User: The target is a DUF982 domain-containing protein from Mesorhizobium.

Target sequence: MTTDTFSEVVFVEDAPFGVRSVGSVMDAIEFLEEWPVERRGGLHMDASEKCCAAYDGRCPVEVARKAFASWARRIGIYACAPPSAPLLEDGDNTRIVKFADA

Starting minibinder: PLSPQEQADADVFFELLREFLAENPEFDLGYSDAEYREMLRERILPDSLAQYRAGRLAGMSEDEIRDAVRRRLGILIKVLHRKQQRRRAAAQ

Structure prediction before any mutation:
């Protein structure tokens, strides 16, 4: 069984839909393929190649994650984790975990 | 409009897509040939033509380029299939 899950979710701006969670190689390939062809550049091609290679087991998943994140930073869509996931925020809470996308 | 070389390359890419679907019928999106050609033209073809051109400049053999394009087309079809399955599940 081949896992394509990222060790850490990459969050990206996906206007107008808000912040999108990219948690796997397939999620990354899907997002990269949605990007308009005329706005793709060298880092888009690099991330796509590495994500496809990772899907095939030809390079580490972490390499693909880093390449995707680098592309997202280059084009200005890299985002921080949404603030919707507070954990243990006060003395009365036991566990409050939410995702921004609701 | 495509140049004559680009049109020849696009015909090759469509044949590679047909080969993939024949070998992997579980990933067929249920499109007609016309719909697959439209999808290829709109979503896949510019990157595939760029890959073909870059491979030629790098001195890759035609077989090596074809294999690389075939692998990429297969992955892209699997991505689209995953999206289609998600949409079908959400419609219940």
């Amino acid at each position: 069984m081949t896992t394509d899950t990222f060790s850490e979710v990459v969050f990206v701006e996906d206007a107008p839909f808000g912040v999108r969670s990219v948690g796997s190689v397939m999620d990354a390939i899907e997002f990269l393929e949605e990007w308009p062809v005329e706005r793709r550049g060298g880092l888009h091609m690099d991330a796509s190649e590495k994500c496809c290679a990772a899907y095939d087991g030809r390079c580490p998943v972490e390499v693909a994650r880093k390449a995707f994140a680098s592309w997202a930073r280059r084009i200005g869509i890299y985002a921080c984790a949404p603030p919707s996931a507070p954990l243990l925020e006060d003395g009365d809470n036991t566990r409050i975990v939410k995702f921004a996308d609701a | 409009p495509l140049s004559p070389q680009e049109q020849a390359d696009a015909d090759v890419f469509f044949e590679l897509l047909r080969e993939f679907l024949a070998e992997n019928p579980e990933f067929d999106l249920g499109y007609s040939d016309a719909e697959y050609r439209e999808m290829l033209r709109e979503r896949i073809l510019p990157d595939s033509l760029a890959q073909y051109r870059a491979g030629r400049l790098a001195g890759m053999s035609e077989d090596e380029i074809r294999d690389a394009v075939r692998r990429r087309l297969g992955i892209l079809i699997k991505v689209l299939h995953r999206k289609q399955q998600r949409r079908r599940a959400a419609a219940q």

Expert: Every structure and binding effect discussed here is computed, not measured.

User: Binder Ile75, in helix 3, rests against target Ile29, Cys52 and Tyr55. Is Ile75Trp favourable for binding?

Expert: No, it is predicted to be strongly unfavourable. The variant has no reliable bound pose; the indole is probably too large for this hydrophobic patch.

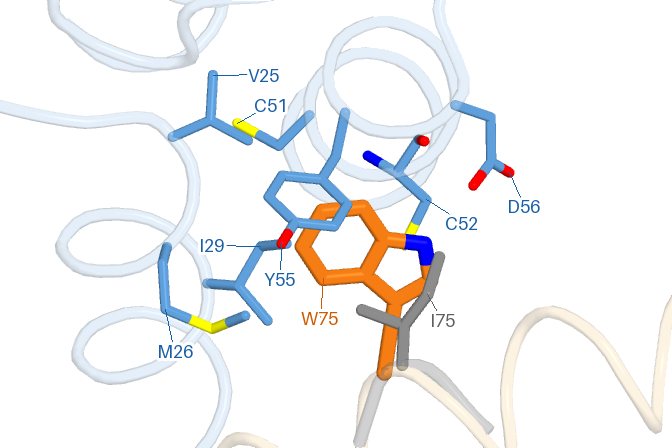
Ile75Trp, with the old side chain gray, the new one orange and target residues, including Ile29, Cys52 and Tyr55, blue. Only one of the repeated predictions is pictured each time, with dashes for its possible hydrogen bonds; the text goes by what most predictions agree on, which may be fewer bonds.

User: Binder Arg82 lies against target Met26, hydrogen-bonds to its backbone and forms salt bridges with Asp27 and Glu30. Good or bad for binding: Arg82Trp?

Expert: Very bad, by prediction. The binder's placement becomes uncertain, plausibly because tryptophan cannot pair with those two carboxylates.

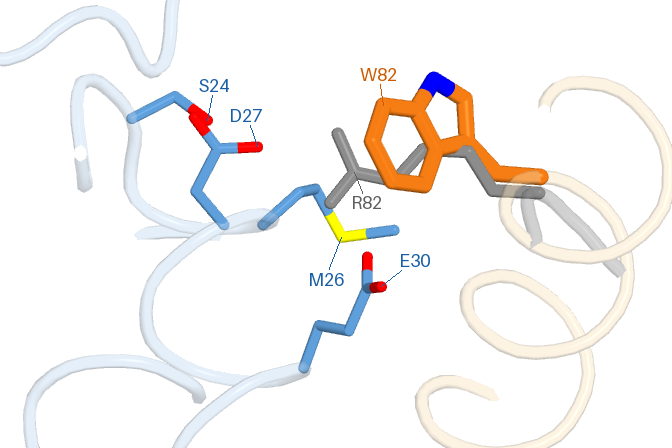
Arg82Trp laid onto the earlier pose, near target Met26, Asp27 and Glu30.

User: Binder Arg72 pairs with target Glu33, while binder Lys83 touches target Glu30 and pairs with Glu34. Does Arg72His with Lys83Tyr make a poorer binder than the working design?

Expert: Yes, a much poorer one is expected. No dependable pose emerges. Removing two positive charges opposite acidic residues may explain it, though neither mutation can be singled out.

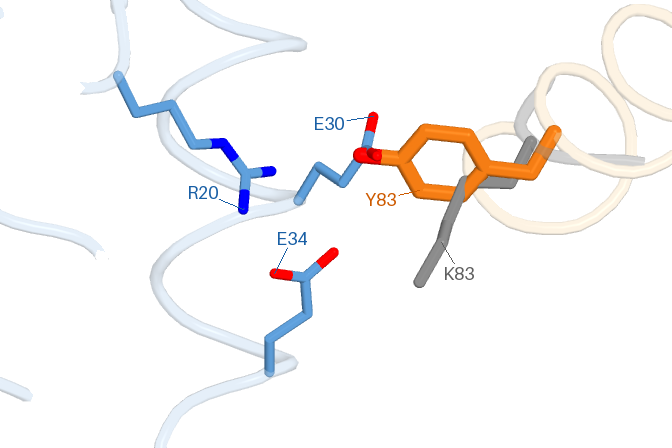
Lys83Tyr laid onto the earlier pose, near target Arg20, Glu30 and Glu34.

User: Binder Leu80, in helix 3, has no lasting target contact. Is Leu80Arg favourable?

Expert: Yes, it is predicted to be favourable and joins the working design. Arg80 forms a salt bridge with target Glu33, the likely source of the gain. Binder Arg43 also gains a hydrogen bond to the target's Glu34 backbone, and binder Ala50 meets target Met45.

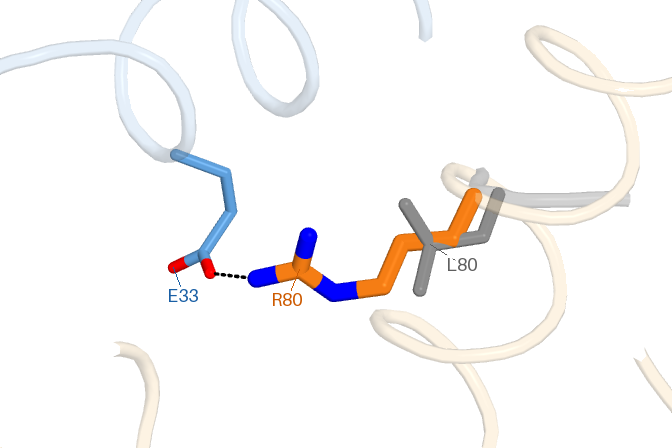
Leu80Arg beside target Glu33.

User: Binder Arg86, late in helix 3, pairs with target Glu30. Good or bad: Arg86Met?

Expert: Very bad for computed binding. Methionine finds no stable partner, suggesting that the charge matters. Binder Arg43 and Ala50 also lose contacts.

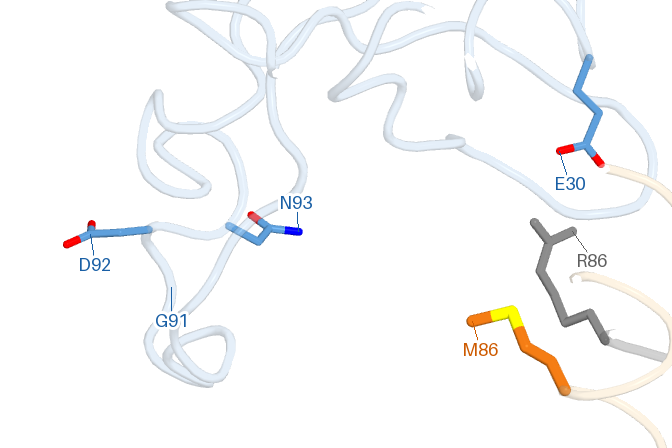
Arg86Met with target Glu30, Gly91, Asp92 and Asn93.

User: Binder Lys78 only grazes target Met26 and Tyr55. Is the Lys78Phe variant a poorer binder?

Expert: Yes, far poorer in the model, with no trustworthy pose. Such light contacts don't explain the size of the loss, though a rigid ring may fit badly here.

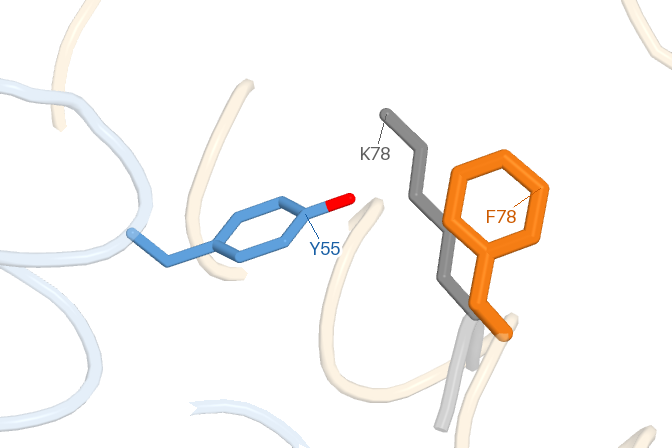
Lys78Phe beside target Tyr55.

User: Binder Leu40 and Ser48, in helix 2, make no consistent target contact. Is Leu40Tyr with Ser48Thr favourable?

Expert: No, the prediction is strongly unfavourable. Neither new residue engages the target, yet binder Arg72 and Leu76 lose their hold on target Glu33. The binder's helices may have shifted.

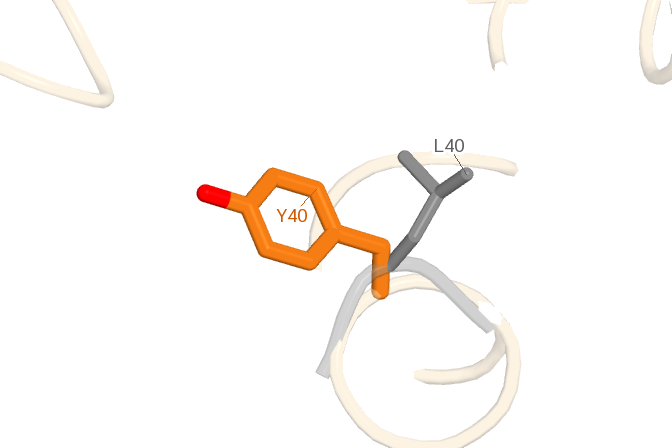
Leu40Tyr, with no target residue close enough to draw.

User: Binder Arg72 still pairs with target Glu33. Good or bad: Arg72Ile?

Expert: Very bad, as modelled. Isoleucine makes no lasting contact, and binder Arg43 loses its bond to the target's Glu34 backbone. A short, branched hydrocarbon probably lacks the reach and polarity needed here.

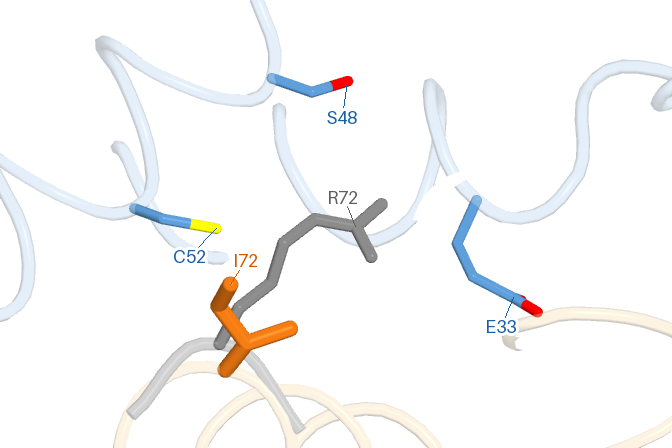
Arg72Ile with target Glu33, Ser48 and Cys52.

User: Binder Arg71 sits near another positive charge, target Arg58. Is the Arg71Glu variant a poorer binder?

Expert: Yes, it is predicted to be poorer. Glutamate lands near target Asp56, so reversing the charge appears to exchange one repulsion for another.

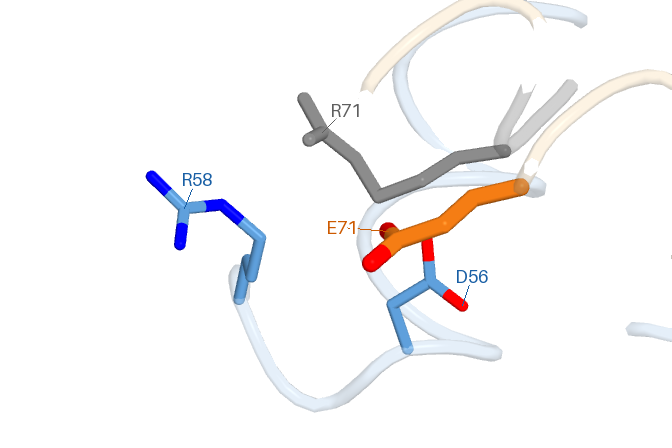
Arg71Glu with target Asp56 and Arg58.

User: Binder Asp47, in helix 2, forms a salt bridge with target Arg40 but lies near the target's negative Glu33. Is Asp47Ala favourable?

Expert: No, the computed effect is unfavourable. Alanine has no steady partner, and losing the link to Arg40 seems to outweigh any relief from repulsion.

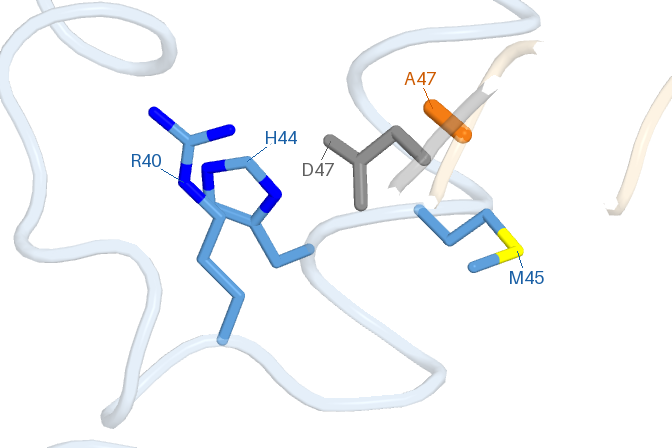
Asp47Ala with target Arg40, His44 and Met45.

User: Binder Asp47 pairs with target Arg40, and binder Ile75 covers target Ile29, Cys52 and Tyr55. Good or bad: Asp47Asn with Ile75Leu?

Expert: Very bad for predicted binding. Asparagine bonds to target His44 instead of Arg40, leucine keeps the same neighbours, and binder Arg72 loses its salt bridge. The lost pairings or leucine's different shape could be responsible.

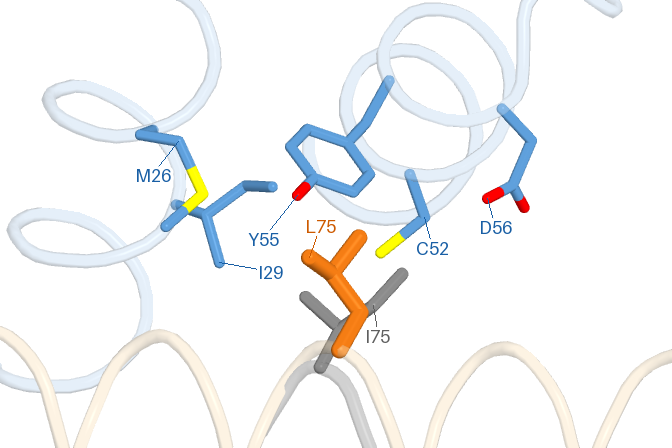
Ile75Leu with target Ile29, Cys52 and Tyr55.

User: Binder Ser48 has no regular target partner. Does Ser48Thr alone make a poorer binder?

Expert: No, it is predicted to bind better, and the working design takes it up. Threonine has no regular partner either, so contacts don't explain the gain. This points to Leu40Tyr, alone or in combination, as the trouble in the earlier pair.

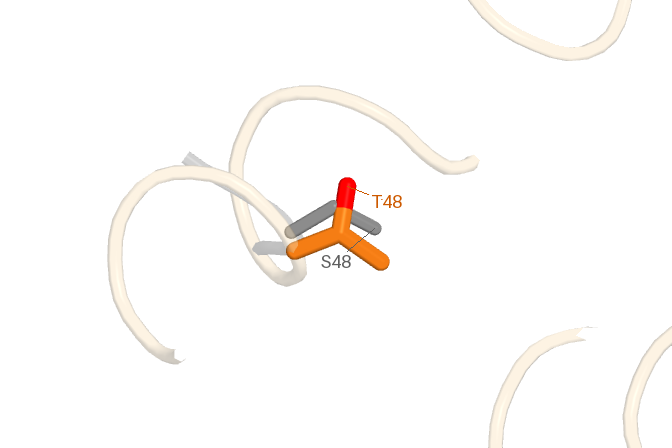
Ser48Thr, with no target residue near enough to show.

User: Binder Ile44 brushes target Glu33, and binder Asp47 lies near Glu33 while pairing with target Arg40. Is Ile44Met with Asp47Gln favourable?

Expert: Yes, it is modelled as favourable, and both mutations are kept. Methionine still only brushes Glu33, while glutamine hydrogen-bonds to target Arg40 and His44 and rests on Met45. Binder Arg71 and Arg72 settle against target Arg58 and Cys52, respectively, although Arg72 gives up its salt bridge and binder Arg43 its bond to target Glu34. Glutamine may help by reaching Arg40 without repelling Glu33, but its share is not isolated.

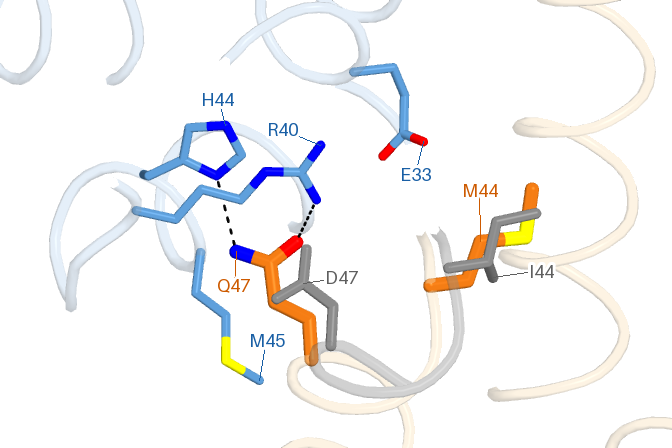
Asp47Gln and Ile44Met with target Glu33, Arg40, His44 and Met45.

User: Binder Val79, in helix 3, nestles among target Met26, Ile29 and Glu30. Good or bad: Val79Leu?

Expert: Very bad, according to the prediction. Leucine keeps those neighbours and adds target Glu33, but binder Arg43 and Gln47 lose hydrogen bonds. The extra bulk may tilt helix 2 away.

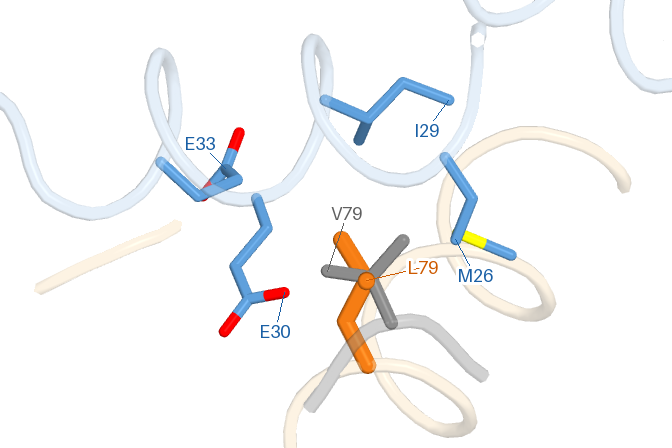
Val79Leu with target Met26, Ile29, Glu30 and Glu33.

User: Binder Arg80 pairs with target Glu33, and binder Arg82 holds target Met26, Asp27 and Glu30. Does Arg80Tyr with Arg82Asn make a poorer binder?

Expert: Yes, far poorer by computation. Tyrosine touches and hydrogen-bonds to Glu33, but asparagine keeps none of Arg82's contacts. Binder Arg72 regains its salt bridge, while Arg43 and Gln47 each lose a hydrogen bond. Losing Arg82's network is a plausible cause, though both mutations may contribute.

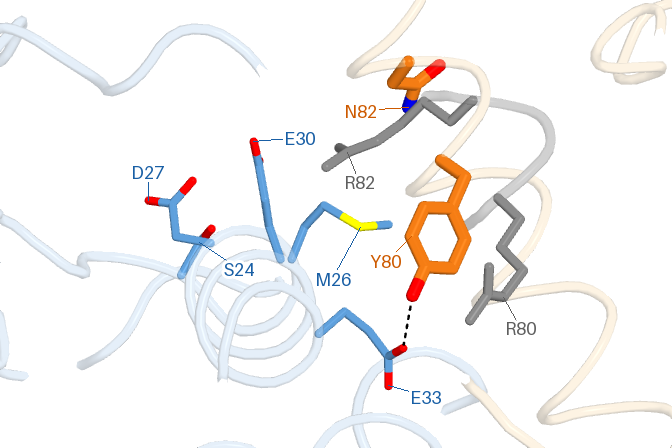
Arg82Asn and Arg80Tyr with target Met26, Asp27, Glu30 and Glu33.

User: Binder Leu76 leans on target Glu33. Is Leu76Trp favourable?

Expert: No, it is expected to be strongly unfavourable. Tryptophan adds a hydrogen bond to Glu33, and binder Arg43 and Ile75 gain contacts. However, binder Gln47 loses both hydrogen bonds and Arg71 its packing against target Arg58. The large ring probably rearranges the interface.

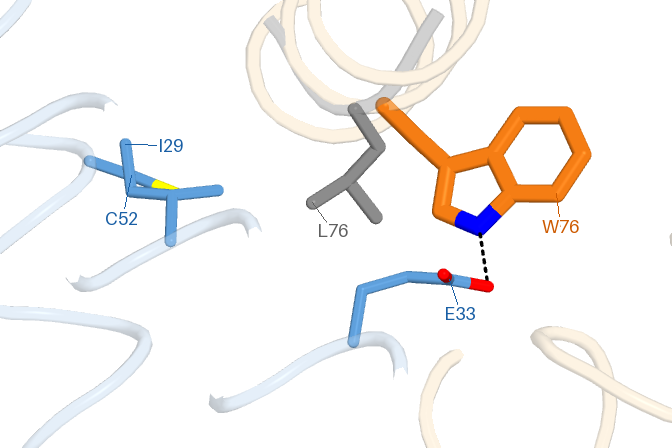
Leu76Trp with target Ile29, Glu33 and Cys52.

User: Binder Arg72 now hydrogen-bonds to target Ser48 and lies against Cys52. Is the Arg72Gln variant a poorer binder than the working design?

Expert: Yes, predicted binding is much poorer. Glutamine only skims target Glu49 and Cys52, and binder Gln47 and Arg71 each lose a contact. Arginine's length and charge both seem useful here.

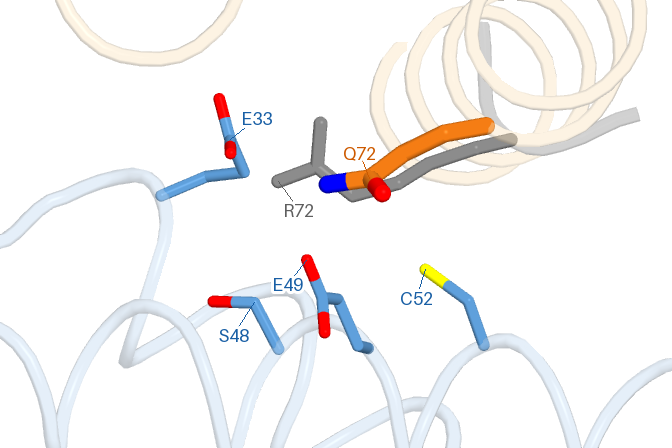
Arg72Gln with target Glu33, Ser48, Glu49 and Cys52.

User: Which design comes out best overall?

Expert: The one carrying Ile44Met, Asp47Gln, Ser48Thr and Leu80Arg. It is predicted to bind far better than the start, with a confidently modelled interface.

Final sequence: PLSPQEQADADVFFELLREFLAENPEFDLGYSDAEYREMLRERMLPQTLAQYRAGRLAGMSEDEIRDAVRRRLGILIKVRHRKQQRRRAAAQ

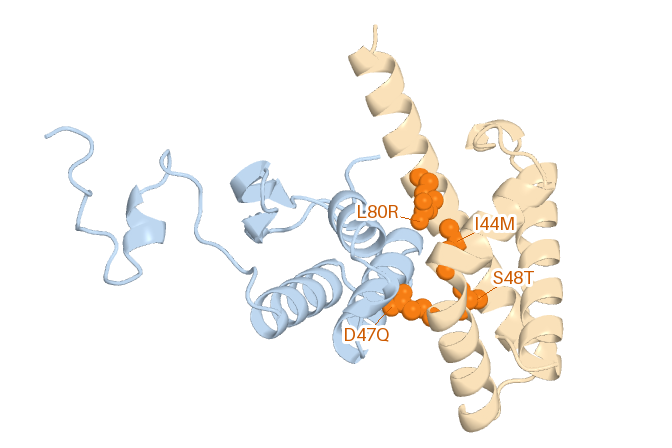
The final complex, with the target pale blue, the binder pale orange and the mutated side chains as orange spheres.

User: What does this target want from a binder?

Expert: The predictions favour positive side chains along helix 3, facing the target's acidic stretch. Binder Arg80 pairs with target Glu33, Arg82 with Asp27 and Glu30, Lys83 with Glu34, and Arg86 with Glu30. Arginine is also preferred at binder positions 71 and 72, near target Asp56 and Cys52.

Among these charges, they favour modest aliphatic residues: binder Ile75 against target Cys52 and Tyr55, Leu76 against Glu33, and Val79 against Met26 and Ile29.

On helix 2, the preferred design hydrogen-bonds to the target backbone through Arg43 and to target Arg40 and His44 through a neutral Gln47. Binder Pro46 and Ala50 rest on target Val37 and Met45, and binder Thr48 seems to help indirectly.

The predictions argue against extra bulk at binder positions 75, 76 and 79, aromatics at 78, 82 and probably 40, alanine at 47, and stripping positive charge from helix 3. A new local contact may not pay if it costs helix 2 its hydrogen bonds.